# Edits to a minibinder against the Aquimarina DUF4252 domain-containing protein

The target is the DUF4252 domain-containing protein from Aquimarina.

Target sequence: MKNIFTILLFLTTLSFYGQDSNRIGFLNLVGNHIQVPRGCEAQSEYELQACDGTSIKWEYYSDDMLSAVFDQIISAFEESNGAKTEVTFTSFGSPLKGYKFKMGNSYQYFLMGKIKDQPLMINLGTPKDIAGKDDLSGILGLVFDEVS

Starting binder sequence: MEELKRAILEAIDRGDYQEVFRLVGEALREIERADDPERAADELFTALIERAEEREQDALSRILAIQYATAMYRFGTRESAERILEREAAKNA

The predicted pose of the binder on its target:
Amino acid sequence: MKNIFTILLFLTTLSFYGQDSNRIGFLNLVGNHIQVPRGCEAQSEYELQACDGTSIKWEYYSDDMLSAVFDQIISAFEESNGAKTEVTFTSFGSPLKGYKFKMGNSYQYFLMGKIKDQPLMINLGTPKDIAGKDDLSGILGLVFDEVS
Amino acid sequence: MEELKRAILEAIDRGDYQEVFRLVGEALREIERADDPERAADELFTALIERAEEREQDALSRILAIQYATAMYRFGTRESAERILEREAAKNA
């Protein structure tokens, strides 16, 4: 056990350093800054994982590329995970259309559209079966205005 | 990266698709910081897709190919990403 002090000091140092200096405070959805909810940690400006059970990520594409990627991922999920359900969200005033898939005790949403002329796809995993505005709380209420 | 790739391959072998997608996300974040992200993504996804095909996991292979195309769009060329997606679309025809 001759290295026990070294190990303990190392763990103490890691606890005090690093995490706060690299914390991402805001997500960036086509220039719209979205505050990262308290107690959550963003993986990038475009990705928030496991924030109160919700994971959300977006990626930017060209129009042609977006359509191709969306069609393929919906087809793959429909083949593997069963029936798709149409959904429409609004984000910062822009409609995003796509599909919901039930994944055991959670739901996977794939949404596509344009915000400020930027084509994008939003990938959302959450335990919530989002049916109306009252289901948009936490990070969901910061990203989305409406759902139908 | 070699440890993460091994973990992903093992998850593919187990059919643990949720774990595959979680670890691929982690791998993509590492690739973003690599010296040559295009090559790193190409090497990773080629290996993963080959393993999924060997295991006859057609849906997983297709999803991995979509992620591969997205990675090439981000780190490589639009042309290479489009070729990957065209190849997948042809399989569904």

All structures and binding outcomes described here are computed, and none has been measured.

1. The A59Y/A81V candidate is predicted to associate with the target less readily than the starting design. The edits enlarge alanines in the binder's fourth and fifth helices. Neither design can be placed reliably on the target, so contacts cannot explain the loss or assign it to either edit.

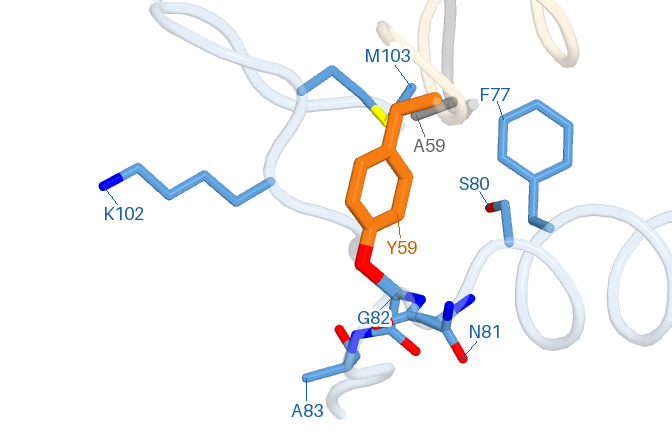
Close-up of A59Y with the old binder laid onto the new pose, showing the old side chain in gray, the new one in orange and target residues including Phe77, Ser80 and Asn81 in blue. The close-ups each come from a single predicted structure, whose polar contacts are dashed; the discussion ignores those that don't recur across predictions.

2. With T70N, the binder's predicted hold on the target loosens. Asparagine keeps this fourth-helix position polar but gives up threonine's methyl and hydroxyl groups. The binding geometry remains uncertain, so we cannot tell which difference matters.

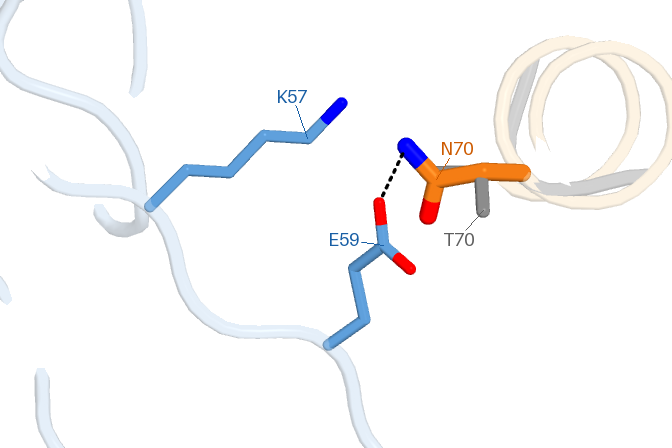
T70N with target Lys57 and Glu59, the old binder superposed on the new pose.

3. Compared with the best design so far, still the starting one, the binder carrying R29F shows a loss of predicted affinity. An aromatic ring replaces a flexible, positive side chain in the second helix, again without a dependable complex to interpret.

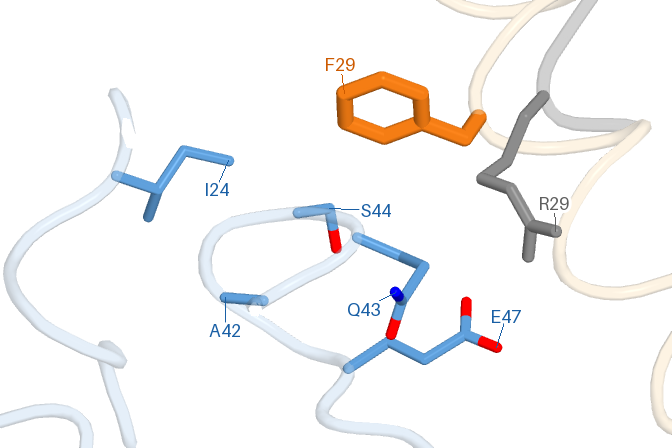
R29F with target residues including Ala42, Gln43 and Ser44.

4. For the A89L candidate, the computed verdict is unfavorable. Leucine adds hydrophobic bulk to the fifth helix, near the binder's C-terminus, but the binder still finds no well-defined seat, and the cause of the loss is unclear.

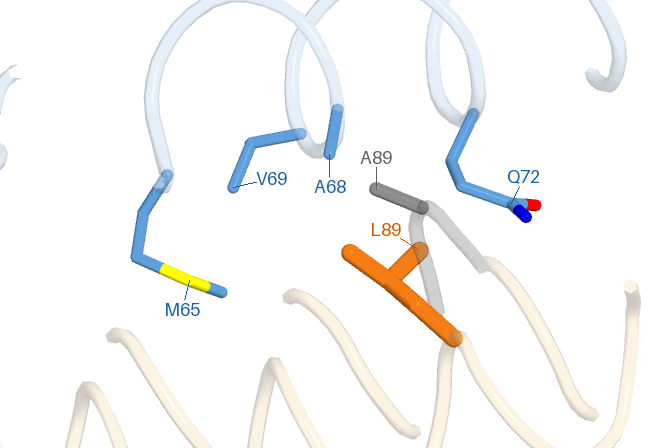
A89L with target Met65, Ala68, Val69 and Gln72, the old binder superposed on the new pose.

5. The A81I candidate is expected to bind less readily than the best design so far. Isoleucine is larger than alanine and generally less comfortable in a helix. Either property could matter, though the placement is too uncertain to say. The starting design stays.

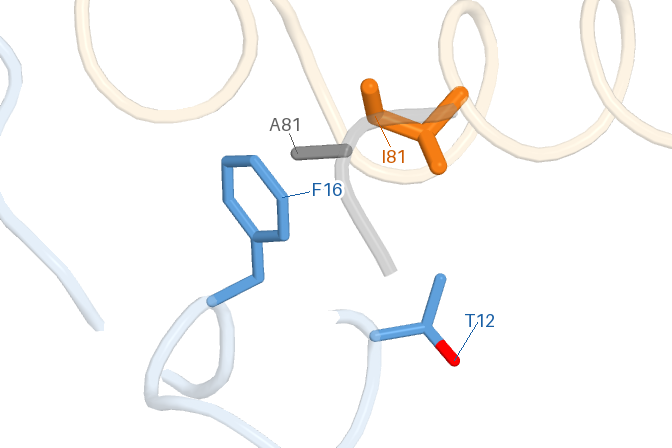
A81I with target Thr12 and Phe16, the old binder superposed on the new pose.

6. With A59F, the modelled hold on the target tightens greatly. The binder now has a well-defined position, with its Phe59 lying against Ala76, Phe77 and Ser80 on a target helix. The ring probably anchors it by covering a largely nonpolar patch that alanine is too short to reach. Tyrosine brought no such gain in the first candidate, but the fault there could lie with its hydroxyl or with the accompanying A81V. A59F is carried forward.

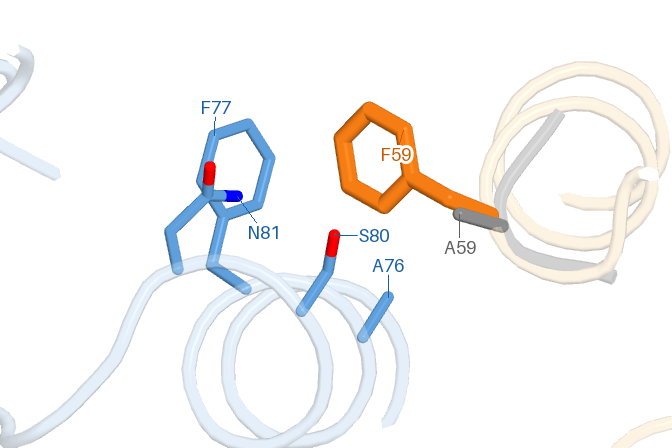
A59F with target Ala76, Phe77, Ser80 and Asn81, the old binder superposed on the new pose.

7. Relative to the best design so far, the binder carrying R62A/A89L shows a large loss of predicted affinity. Binder Arg62, in the fourth helix, had formed a salt bridge with target Glu79, hydrogen-bonded to the side chain and backbone of Ser75, and rested against Ser75 and Ala76. Binder Ala89 had only grazed target Gln72. After the edits, the complex is no longer well defined. Losing the arginine's network is a plausible cause, but A89L was unfavorable by itself earlier and may share the blame.

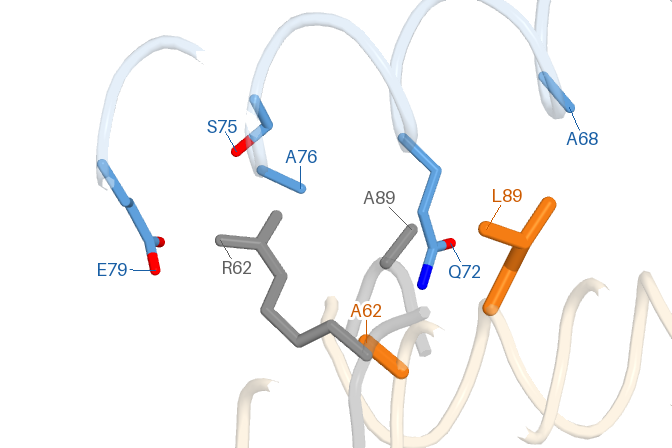
R62A/A89L with target Ala68, Gln72, Ser75, Ala76 and Glu79.

8. The Y73E candidate is computed to be essentially neutral. Like the tyrosine it replaces in the fourth helix, binder Glu73 lies against target Tyr61 and Met65 and hydrogen-bonds to the Ser62 backbone, and it adds a bond to that serine's side chain. Elsewhere, binder Arg29 meets target Gln43, while binder Glu82 comes near the similarly charged target Asp64. Gains and costs may cancel, and Tyr73 stays.

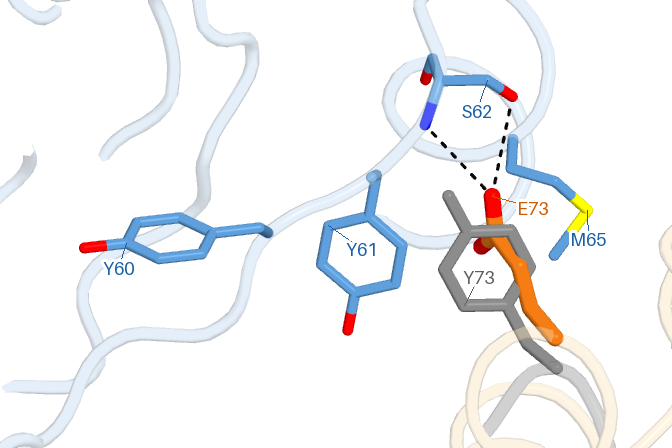
Y73E with target Tyr60, Tyr61, Ser62 and Met65.

9. The A81F candidate is predicted to associate less readily than the best design so far. Binder Ala81 sits against target Met65, and phenylalanine extends that contact to Val69. The binder moves, bringing its Leu85 onto target Gln72, but its Thr70 loses a hydrogen bond to target Tyr61, and its Tyr73 lets go of Tyr61 and the Ser62 backbone. The ring seems to lever the binder off this target loop, consistent with the poor showing of the candidates carrying valine or isoleucine here.

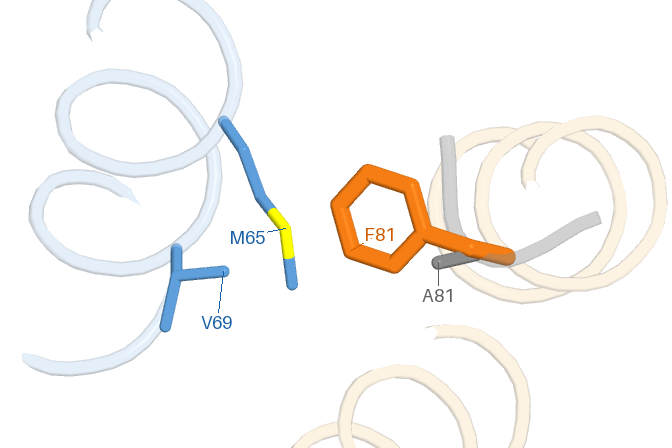
A81F with target Met65 and Val69.

10. With R78E, the predicted hold on the target becomes much tighter. Binder Arg78, in the fifth helix, had a salt bridge with target Asp64. Glutamate instead hydrogen-bonds to target Ser62 and leans on Met65, and as the binder resettles, its Arg29 meets target Gln43. Charge alone would argue against this edit, so the likely reading is that a shorter side chain able to accept a hydrogen bond allows a better overall fit. R78E joins A59F.

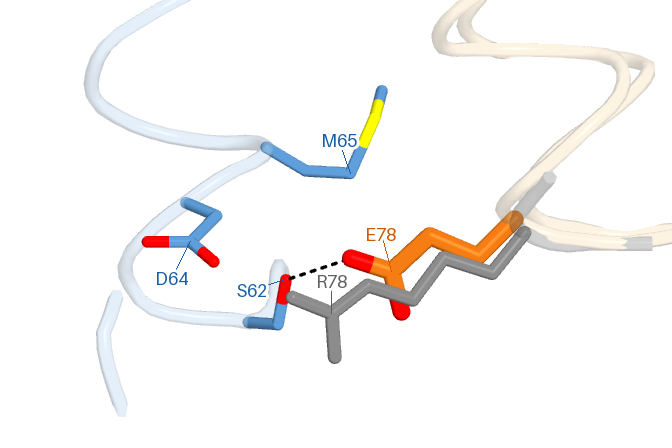
R78E with target Ser62, Asp64 and Met65.

11. Against the best design so far, the binder carrying R62Y/E78A shows a steep fall in predicted affinity, and it can no longer be placed reliably. Tyrosine cannot reproduce the salt bridge from binder Arg62 to target Glu79, and alanine cannot make the hydrogen bond from binder Glu78 to target Ser62. Polar contacts at both ends of the site are changed at once, so their contributions cannot be separated.

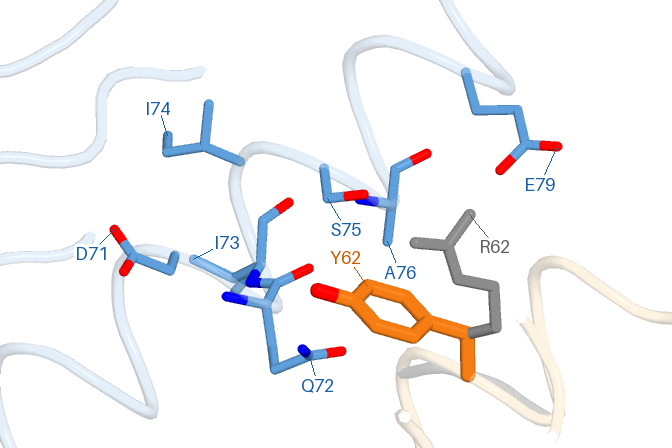
R62Y with target residues including Ser75, Ala76 and Glu79, the variant superposed on the earlier design's pose.

12. For the D58R/E82L candidate, the computed verdict is favorable. Binder Asp58, in the fourth helix, had no lasting contact, whereas arginine lies along target Glu79 and forms a salt bridge with it. In the fifth helix, binder Glu82 only brushed target Met65, whereas leucine settles against Asp64 and Met65. The binder readjusts, easing its Arg29 off target Gln43 and bringing its Glu78 near the negative target Asp64. Better charge pairing and added packing could each outweigh those costs. Both edits are carried forward.

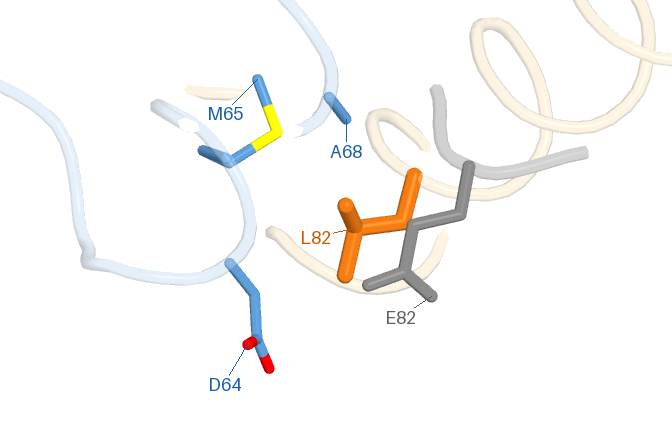
E82L with target Asp64, Met65 and Ala68.

13. The R29N candidate is expected to bind about as readily as the best design so far. Binder Arg29 skims target Thr12 and Gln43, and asparagine makes similarly faint contact with the target stretch from Thr13 to Phe16. Little seems to be at stake in this exchange, and the edit is not kept.

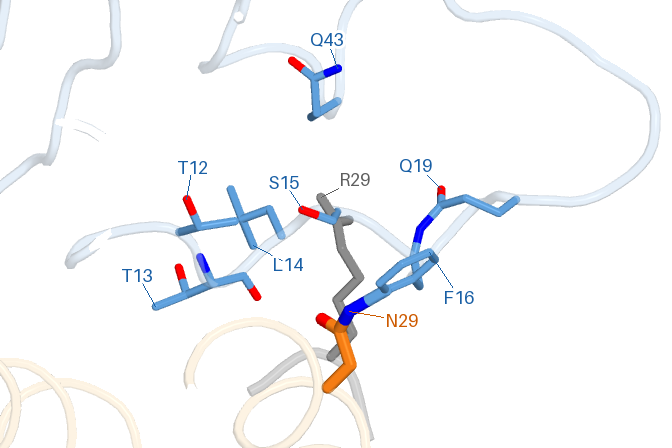
R29N with target residues including Thr12 through Phe16 and Gln43.

14. With Y73R/L82I, the modelled hold on the target weakens. Binder Arg73 still lies against target Tyr61 and Met65, but its hydrogen bond goes to the backbone of Tyr60 instead of Ser62. Binder Ile82 only grazes target Asp64, giving up leucine's contact with Met65. Binder Thr70 also loses its contacts with target Glu59 and Tyr61. A poorer fit around this loop probably explains the result, though either edit could be responsible.

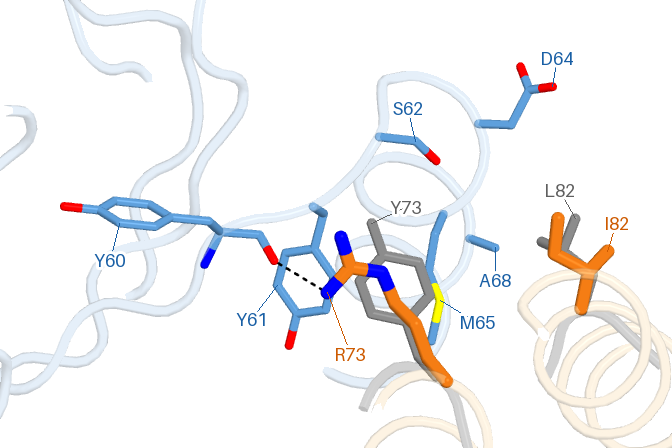
Y73R/L82I with target Tyr60, Tyr61, Ser62, Asp64, Met65 and Ala68.

15. Compared with the best design so far, the binder carrying R29I shows essentially no change in predicted affinity. Isoleucine trades arginine's glancing contacts for a firmer one with target Thr13, and binder Gln18 gains a hydrogen bond to target Thr6. These additions apparently count for little, and Arg29 stays.

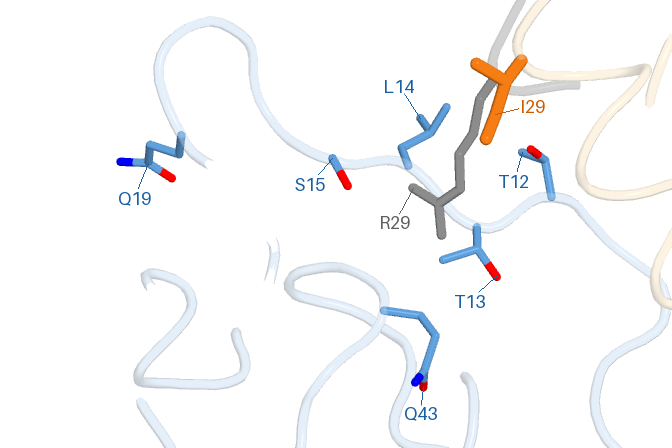
R29I with target residues including Thr12, Thr13 and Gln43.

16. The R33K candidate is computed to make no real difference. The edit preserves a positive charge in the binder's second helix, and neither side chain engages the target consistently, which fits the outcome. It is not kept.

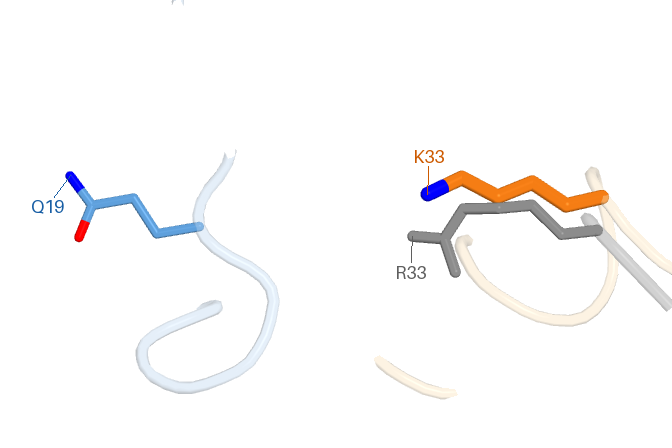
R33K with target Gln19.

The best design overall is candidate 12, which carries D58R/A59F/R78E/E82L and is predicted to bind far better than the starting design.

Final binder sequence: MEELKRAILEAIDRGDYQEVFRLVGEALREIERADDPERAADELFTALIERAEEREQRFLSRILAIQYATAMYRFGTEESALRILEREAAKNA

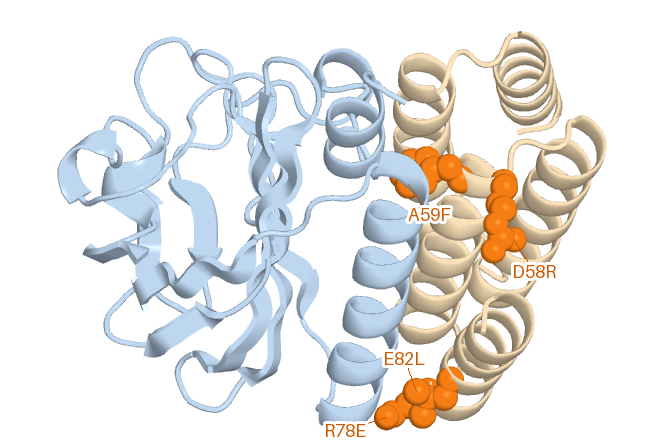
The whole final complex, with the target in pale blue, the binder in pale orange and the side chains that differ from the start as orange spheres.

The predictions favor a binder whose fourth and fifth helices cover the target's helical surface from Asp64 to Ser80 and the loop before it. At one end, they favor phenylalanine at binder position 59, against target Ala76, Phe77 and Ser80, flanked by arginines at 58 and 62 that pair with target Glu79, although neither arginine was tested alone. In the middle, binder Ile63, Ile66 and Leu85 provide nonpolar packing along the target helix, while binder Phe21 and Arg22 meet target Phe10 and Thr13 to one side. None of these was varied.

At the other end, the predictions favor a close fit around target Tyr61, Ser62 and Met65. In the binder, that means threonine at 70 and glutamate at 78 for hydrogen bonds, tyrosine or glutamate at 73, a small alanine at 81, and probably leucine at 82. They argue against added bulk at 81, leucine at 89, asparagine at 70, arginine at 78, the Y73R/L82I pair and edit pairs that remove Arg62. Binder positions 29 and 33 appear to offer little, since the edits tried there are neutral or, for phenylalanine at 29, unfavorable.